# Tuning a nanobody against a YbaB/EbfC family protein

The surface this nanobody covers runs along a pair of short strands, across the turn between them, and on to a neighboring loop and the edge of a helix. It mixes small side chains with exposed arginines. It belongs to the target, a YbaB/EbfC DNA-binding family protein from Actinomycetes.

Target sequence: MQTLLDRYEQATQRLPIAVTSPGGWVTVRRSETGEVSVTLRRHTLARITERELAAELRHALNDAYRTYRDECRKLRRAIFGPDYDEIHTRSGEWAPDISR

Starting nanobody: QVQLVESGGGLVRPGGSLRLSCAASGSIVIFDLMGWYRQAPGKQRELVARITSDGIPGYADSVKGRFTISRDNAKNAVYLQMNSLKPEDTAVYYCNALLDDPDDDEYWGQGTQVTVSS

Co-folded model of the target and the binder:
Amino acid sequence: MQTLLDRYEQATQRLPIAVTSPGGWVTVRRSETGEVSVTLRRHTLARITERELAAELRHALNDAYRTYRDECRKLRRAIFGPDYDEIHTRSGEWAPDISR
Amino acid sequence: QVQLVESGGGLVRPGGSLRLSCAASGSIVIFDLMGWYRQAPGKQRELVARITSDGIPGYADSVKGRFTISRDNAKNAVYLQMNSLKPEDTAVYYCNALLDDPDDDEYWGQGTQVTVSS
């Protein structure tokens, strides 16, 4: 368990992410060191409005968060096995007979 | 003159899969963005997915988790893997590409029909 937990922590800390907004104008990256960057496609301000850019940025940031969360869940299942979430859920919902 | 040529459309049952391909002919220039739009009868054309020249994808909310976009810069091609297809995915799918040149317009394919029906 301790060795598996160390593997999980290292894998999530090093997990790189890259997503772009639906229109391709805004790209969000997370590096292997955990540094997050946001870049714009060249000439973005000449091609879309500030309102469109704000929407693209919001989408890219939300997608980066969801992607990171979903990849961490995959890592948890891969490292601890497919039943870990079920066991953890039962412990969190304890009742008198009942870990079930 | 650059032409985008789509292929891979067809008829499939709900829950099925299709893979769309689009290749550019007549040009050796690598596009900055490539992607897919779709248009169902009586509806406005909508963005499905785009992918940057360095392979970073973006998706409309309606297709996230079901569709995967990829590209092959050596073949000047873009692909759309469509899984878990639903009747609401029925549309003509259009390939789209942009150069990084501020003077250039968008390039469009002629479209390929995708029909998802019981």

Residues are numbered sequentially along each chain, not by an antibody scheme. Nothing here is measured: every structure and binding effect is a computed prediction.

At the start, the binder's CDR2 lies along target residues A18 to G23, while CDR1 and CDR3 meet the loop carrying target R41. Each candidate makes its substitutions in the best design so far, called the template, and is compared with it. Substitutions always refer to the binder.

## 1. What happens with D to Q at position 32 and L to Q at position 33?

The pair is predicted to weaken binding. In the template's CDR1, D32 forms a salt bridge with target R41, and L33 rests against target G24 and R41. Glutamines remove both the charge and the hydrophobic surface, and the candidate finds no reliable pose. Either loss could be responsible.

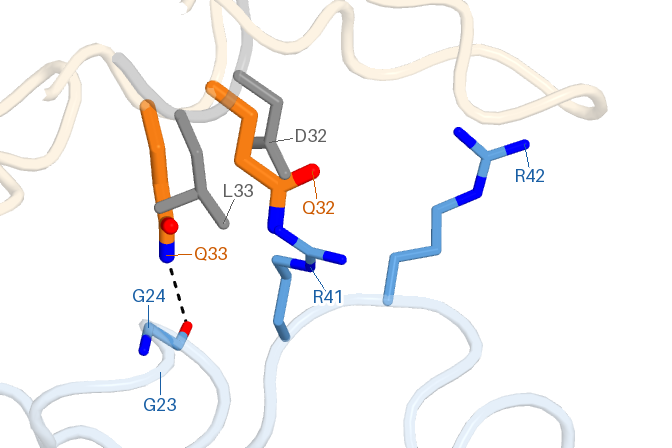
Positions 32 and 33 change to Q near target G24 and R41, with old side chains in gray, new ones in orange and target residues in blue. Dashes in these pictures mark polar contacts in a single prediction; the text counts only contacts that most of the models share.

## 2. How does I to W at position 56 fare?

This candidate is less likely to bind, by the model. I56 in CDR2 nestles against target A18, V19, T20 and T27. With tryptophan the binder's placement becomes uncertain, perhaps because the broad ring is too large for this patch.

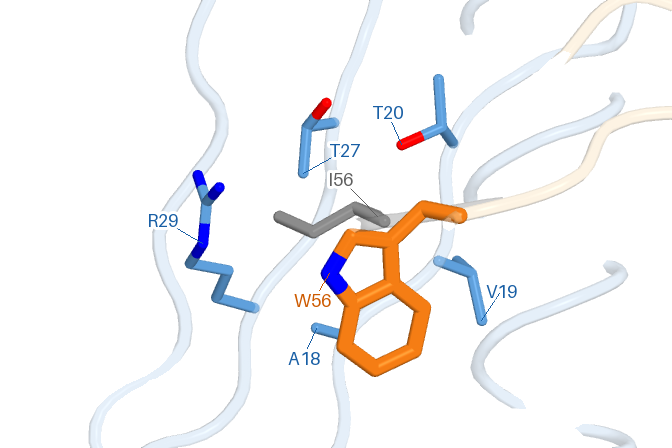
I to W at position 56, beside target A18, V19, T20 and T27.

## 3. What about L to K at position 98 with D to Y at position 100?

The modelled interaction gets weaker. In CDR3, L98 only grazes target R41, while D100 pairs with target R42. The substitutions add a positive charge and remove a negative one beside these arginines, which may be why no convincing pose emerges. Their effects cannot be separated here.

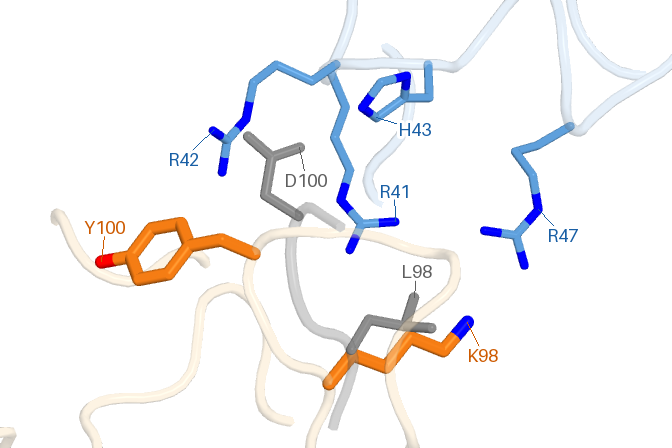
L to K at position 98 and D to Y at position 100, near target R41, R42, H43 and R47.

## 4. What does D to Y at position 54 do?

It is computed to be unfavorable. D54 in CDR2 makes a salt bridge with target R29, which neutral tyrosine cannot reproduce. The candidate has no dependable pose, suggesting that this charge pair helps anchor the loop.

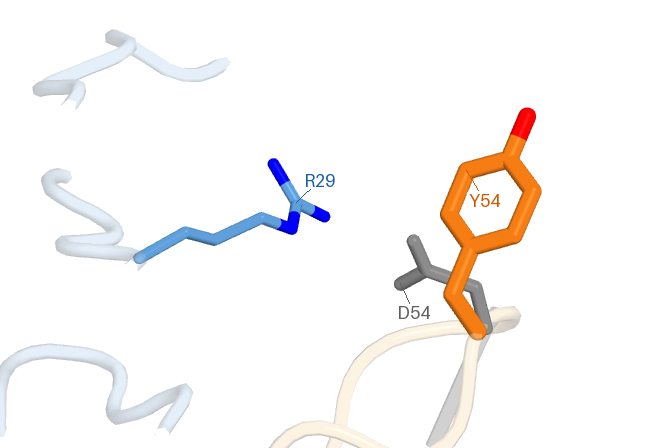
D to Y at position 54, with target R29.

## 5. Does R to K at position 50 change anything?

The substitution is predicted to strengthen binding, and this candidate becomes the template. R50 in CDR2 touches target G23 and hydrogen-bonds to its backbone. K50 keeps only the packing.

Meanwhile, in CDR3, P102 leaves target H43 and makes a backbone hydrogen bond to target R47, and D104 settles against that arginine too. The gain may come from this rearrangement, since the contacts at position 50 do not explain it.

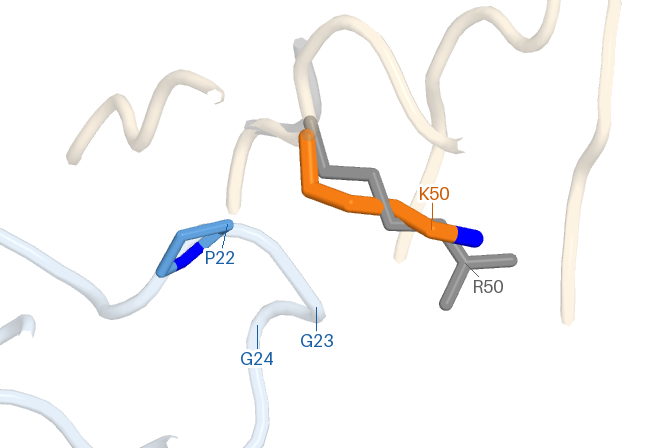
R to K at position 50, next to target P22, G23 and G24.

## 6. What follows from L to F at position 99?

Predicted binding weakens. L99 in CDR3 makes a backbone hydrogen bond to target R41, whereas F99 hardly reaches that residue. P102 also loses its bond to target R47. The larger ring probably shifts the loop, showing how a side chain can affect contacts made by the backbone.

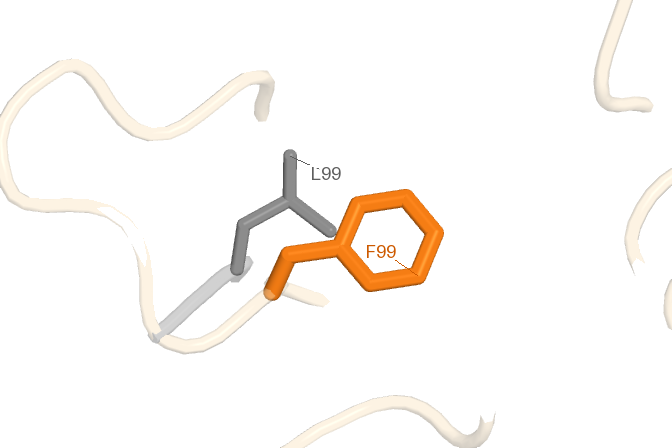
L to F at position 99, with no target residue close enough to draw.

## 7. How does the model treat G to R at position 58?

The candidate is far less likely to bind, by the model. G58 in CDR2 lightly brushes target T20, S21 and P22. With arginine there, no trustworthy pose remains. A long, charged side chain may be hard to accommodate against this uncharged stretch.

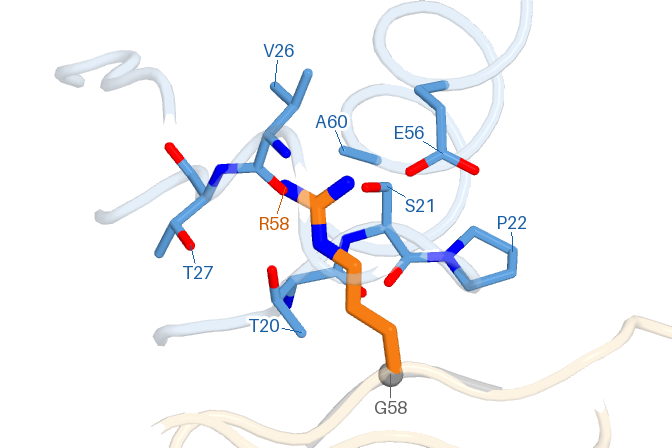
G to R at position 58, laid onto the earlier design's pose, near target T20, S21, P22 and T27.

## 8. Where does P to F at position 57 lead?

The modelled interaction gets much weaker. P57 in CDR2 makes a backbone-to-backbone hydrogen bond with target T20. Phenylalanine could in principle do the same, yet the pose becomes unreliable. Proline's rigid ring may hold the loop in a shape that fits the target strand.

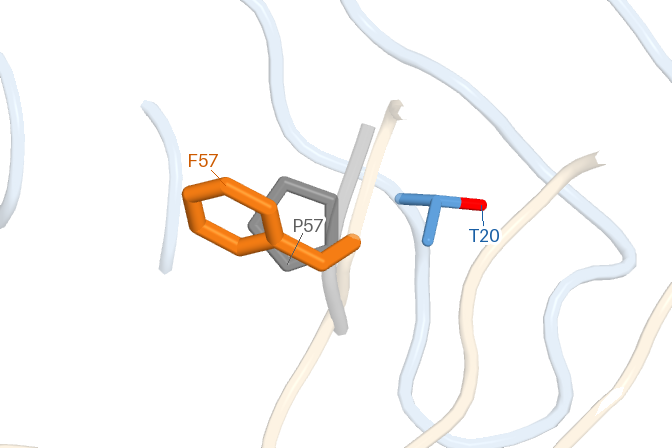
P to F at position 57, beside target T20.

## 9. What comes of D to W at position 32 with D to Q at position 103?

Together they are computed to be strongly unfavorable. D32 supplies a salt bridge to target R41, while D103 in CDR3 just skims target R47. Both charges disappear, a bulky ring arrives, and the model cannot place the binder with confidence. The salt bridge is a plausible factor, but neither substitution is tested alone.

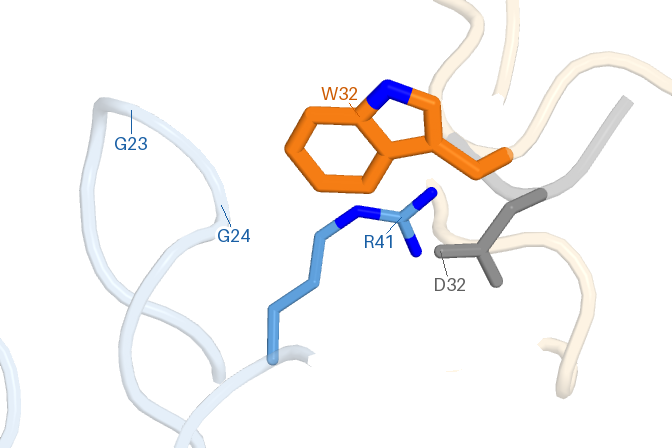
D to W at position 32, near target G23, G24 and R41.

## 10. And T to L at position 52 with P to L at position 57?

This combination is predicted to weaken binding sharply. Both CDR2 residues meet target T20, T52 through packing and P57 through its backbone. The two leucines yield no settled pose. Losing proline could be enough, as candidate 8 suggests, so the effect of L52 remains unknown.

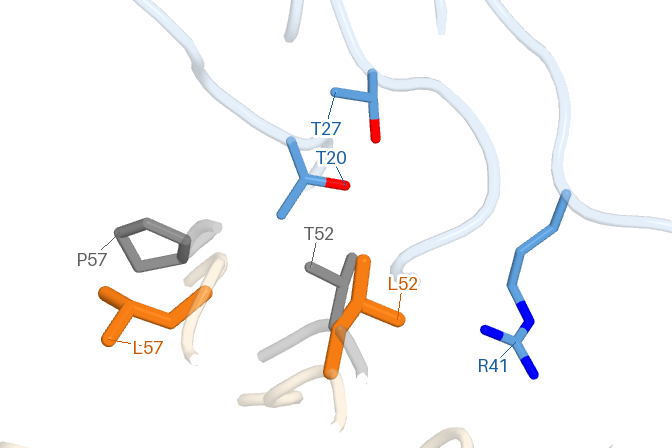
Leucines at positions 52 and 57, with target T20, T27 and R41.

## 11. What is the effect of L to G at position 98?

Predicted binding is about the same, and the template stays. Glycine, like leucine, makes only glancing contact with target R41. P102 trades its bond to target R47 for contact with target H43, and D104 loses both its salt bridge to target R41 and its packing on target R47. The contacts do not explain why these losses cost so little.

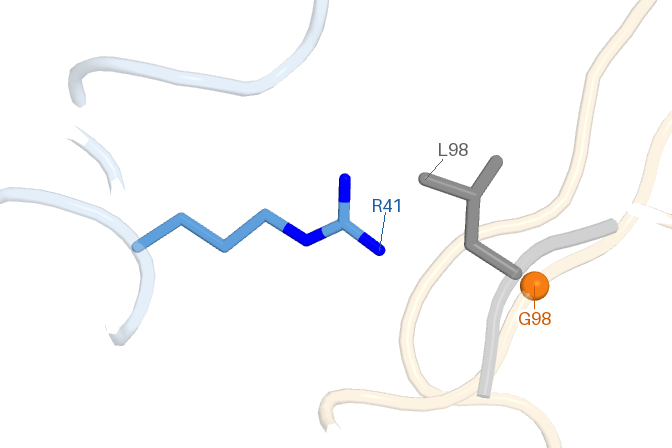
L to G at position 98, near target R41.

## 12. How does P to Y at position 57 compare?

The candidate is much less likely to bind, by the model. Where P57 bonds to the backbone of target T20, tyrosine leaves the complex without a clear pose. Its hydroxyl offers no rescue relative to phenylalanine, consistent with a need for proline's shape.

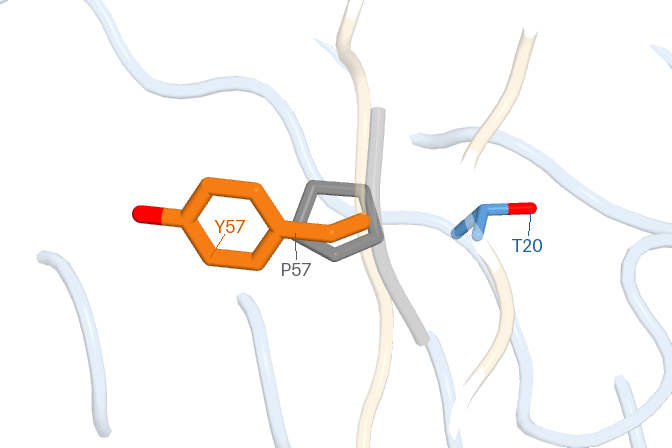
P to Y at position 57, beside target T20.

## 13. What does I to N at position 56 bring?

The modelled interaction weakens greatly. Asparagine is close to isoleucine in size, but puts a polar amide against target A18, V19, T20 and T27. No credible pose results, which suggests that this patch needs a hydrophobic partner as well as a suitable fit.

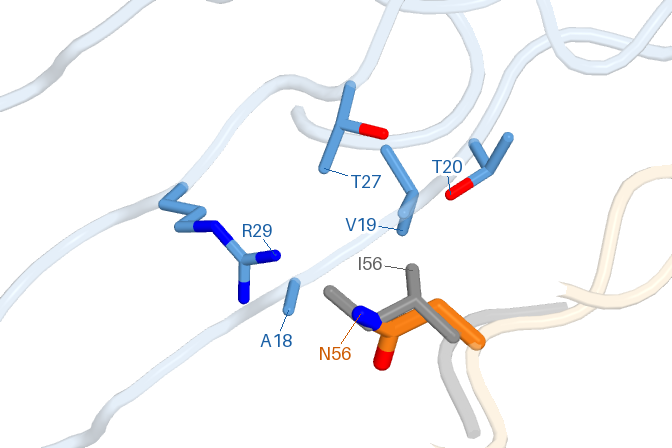
I to N at position 56, facing target A18, V19, T20 and T27.

## 14. What about I to L at position 56?

This is computed to be roughly neutral, so the template keeps isoleucine. Leucine still touches target A18 and T20, though no longer V19 or T27. The bonds from P57 to target T20 and from P102 to target R47 drop out, while binder E106 gains a salt bridge with target R47. A similar aliphatic side chain seems to suffice, perhaps helped by that new charge pair.

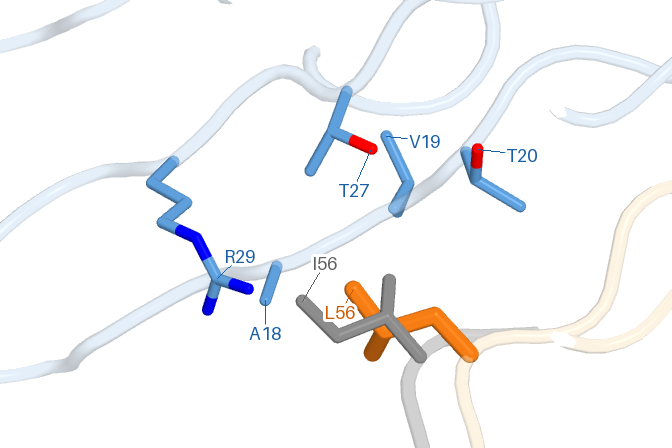
I to L at position 56, with target A18, V19, T20 and T27.

## 15. What happens with G to Y at position 58?

The substitution is predicted to strengthen binding greatly, giving a new template. Glycine scarcely meets the target, but tyrosine lies against target T20, S21 and P22 and reaches target H59. In CDR3, D101 takes over from P102 in making a backbone hydrogen bond to target R47.

The ring appears to fill space that glycine leaves empty, and aromatic rings pack well against proline and histidine. Given arginine's result here, size alone is probably not enough.

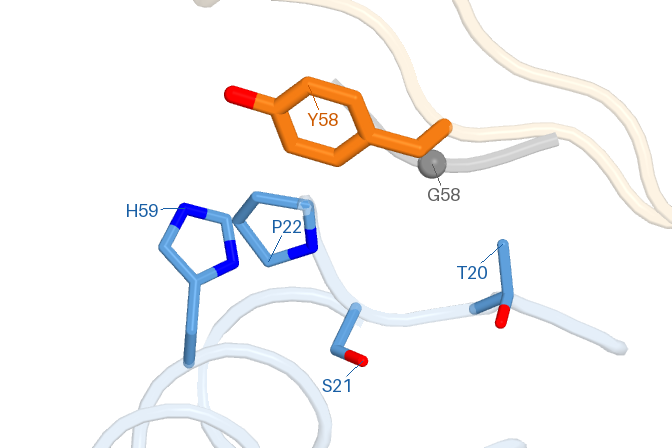
G to Y at position 58, among target T20, S21, P22 and H59.

## 16. What does L to K at position 98 do alone?

It makes the candidate far less likely to bind, by the model. L98 is only in marginal contact with target R41, yet lysine leaves no reliable pose. Since glycine is tolerated in an earlier template, the likelier problem is the added positive charge near that arginine. This may also contribute to candidate 3's result.

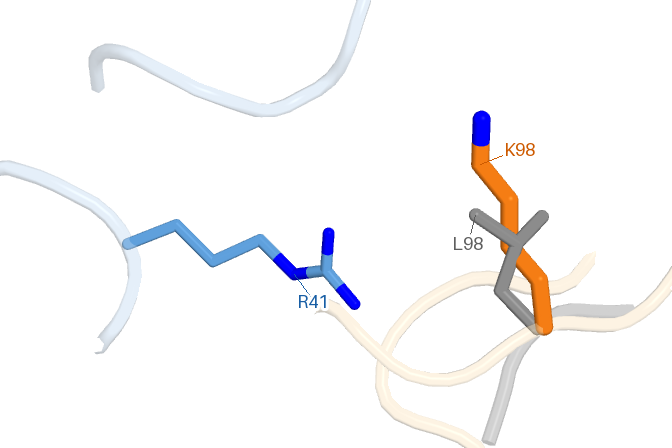
L to K at position 98, laid onto the earlier design's pose, near target R41.

## 17. How does D to I at position 104 turn out?

The modelled interaction gets weaker. D104 forms salt bridges with target R41 and R47 and rests against the latter, while isoleucine makes no lasting target contact. D101 also loses its bond to target R47. New packing, by D32 on target R41 and P102 on target H43 and R47, apparently cannot replace an acid shared between the arginines.

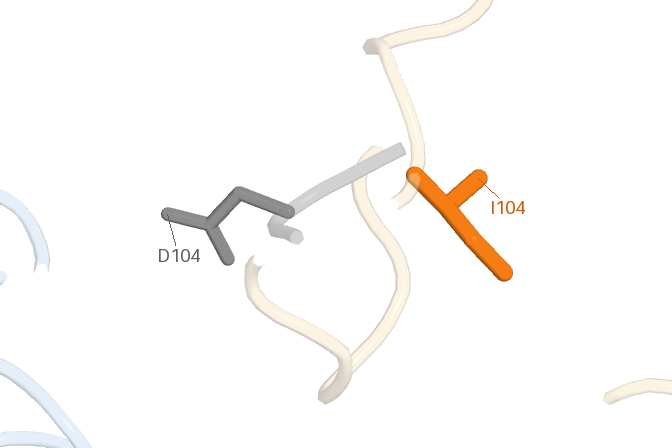
D to I at position 104, with the old binder laid onto the new pose and no target residue close enough to draw.

## 18. What do K to R at position 50 and D to N at position 101 do together?

The pair is computed to be favorable and is carried forward. K50 lies against target P22 and G23, whereas the restored arginine hydrogen-bonds to the backbone of target P22. N101 keeps the backbone bond to target R47 that D101 makes, so that bond needs no negative charge here.

Neither substitution can take the credit alone. Lysine is preferred in candidate 5, so the best choice at position 50 may depend on its surroundings, which now include Y58.

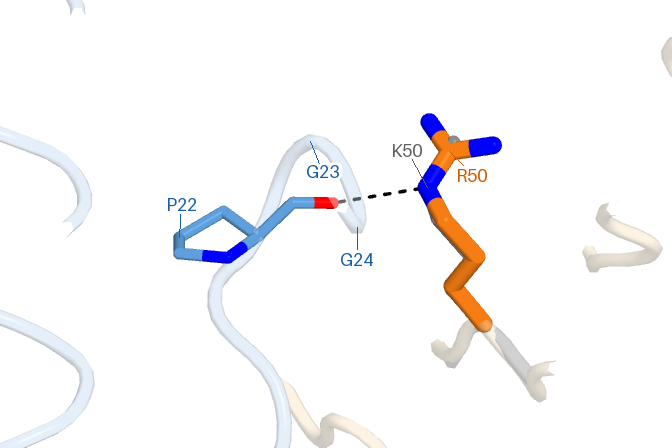
K to R at position 50, next to target P22, G23 and G24.

## 19. What results from I to D at position 56?

It is predicted to weaken binding severely. Aspartate replaces the hydrophobic contact with target A18, V19, T20 and T27, and the binder loses any well-defined pose. Covering a charged group with this patch is probably costly, in keeping with the asparagine result.

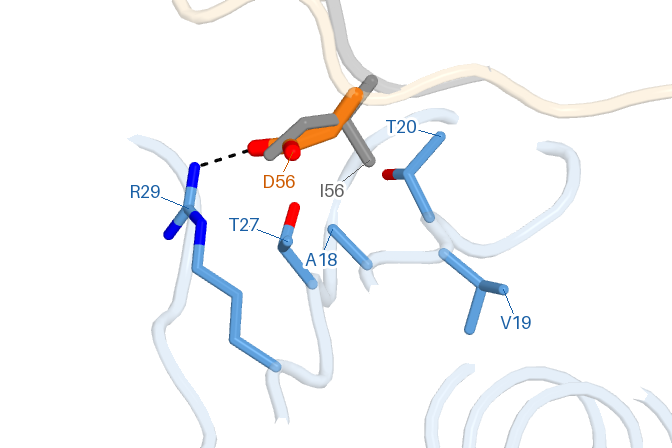
I to D at position 56, near target A18, V19, T20, T27 and R29.

## The resulting design

Candidate 18 is the best overall, with a confidently modelled interface and far stronger predicted binding than the start. It differs from the start by G to Y at position 58 and D to N at position 101, since position 50 has returned to arginine.

Final nanobody: QVQLVESGGGLVRPGGSLRLSCAASGSIVIFDLMGWYRQAPGKQRELVARITSDGIPYYADSVKGRFTISRDNAKNAVYLQMNSLKPEDTAVYYCNALLDNPDDDEYWGQGTQVTVSS

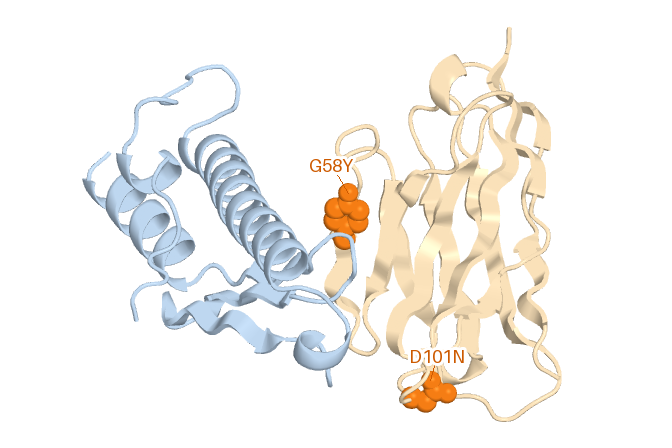
The final complex, with the target in pale blue, the binder in pale orange and side chains that differ from the start as orange spheres.

## What this target wants from a binder

Along the target's strands and turn, the predictions favor a closely fitted CDR2: isoleucine or leucine at binder position 56, proline at 57, and tyrosine at 58 reaching target P22 and H59. Position 50 accommodates arginine or lysine, with the preference apparently depending on context.

Opposite the target's arginines, they favor acids: binder D54 for target R29, and D104 for target R41 and R47. Binder D32, L33 and D100 also look worth keeping, although each is changed only alongside another substitution. Binder L99 and N101 add backbone bonds to target R41 and R47. In the framework, untested by any substitution, binder L47 touches target P22, while binder D61 and K64 pair with target R66 and D63, respectively.

The predictions argue against polar, charged or oversized side chains at binder position 56, replacing proline at 57, arginine at 58, lysine at 98 and phenylalanine at 99.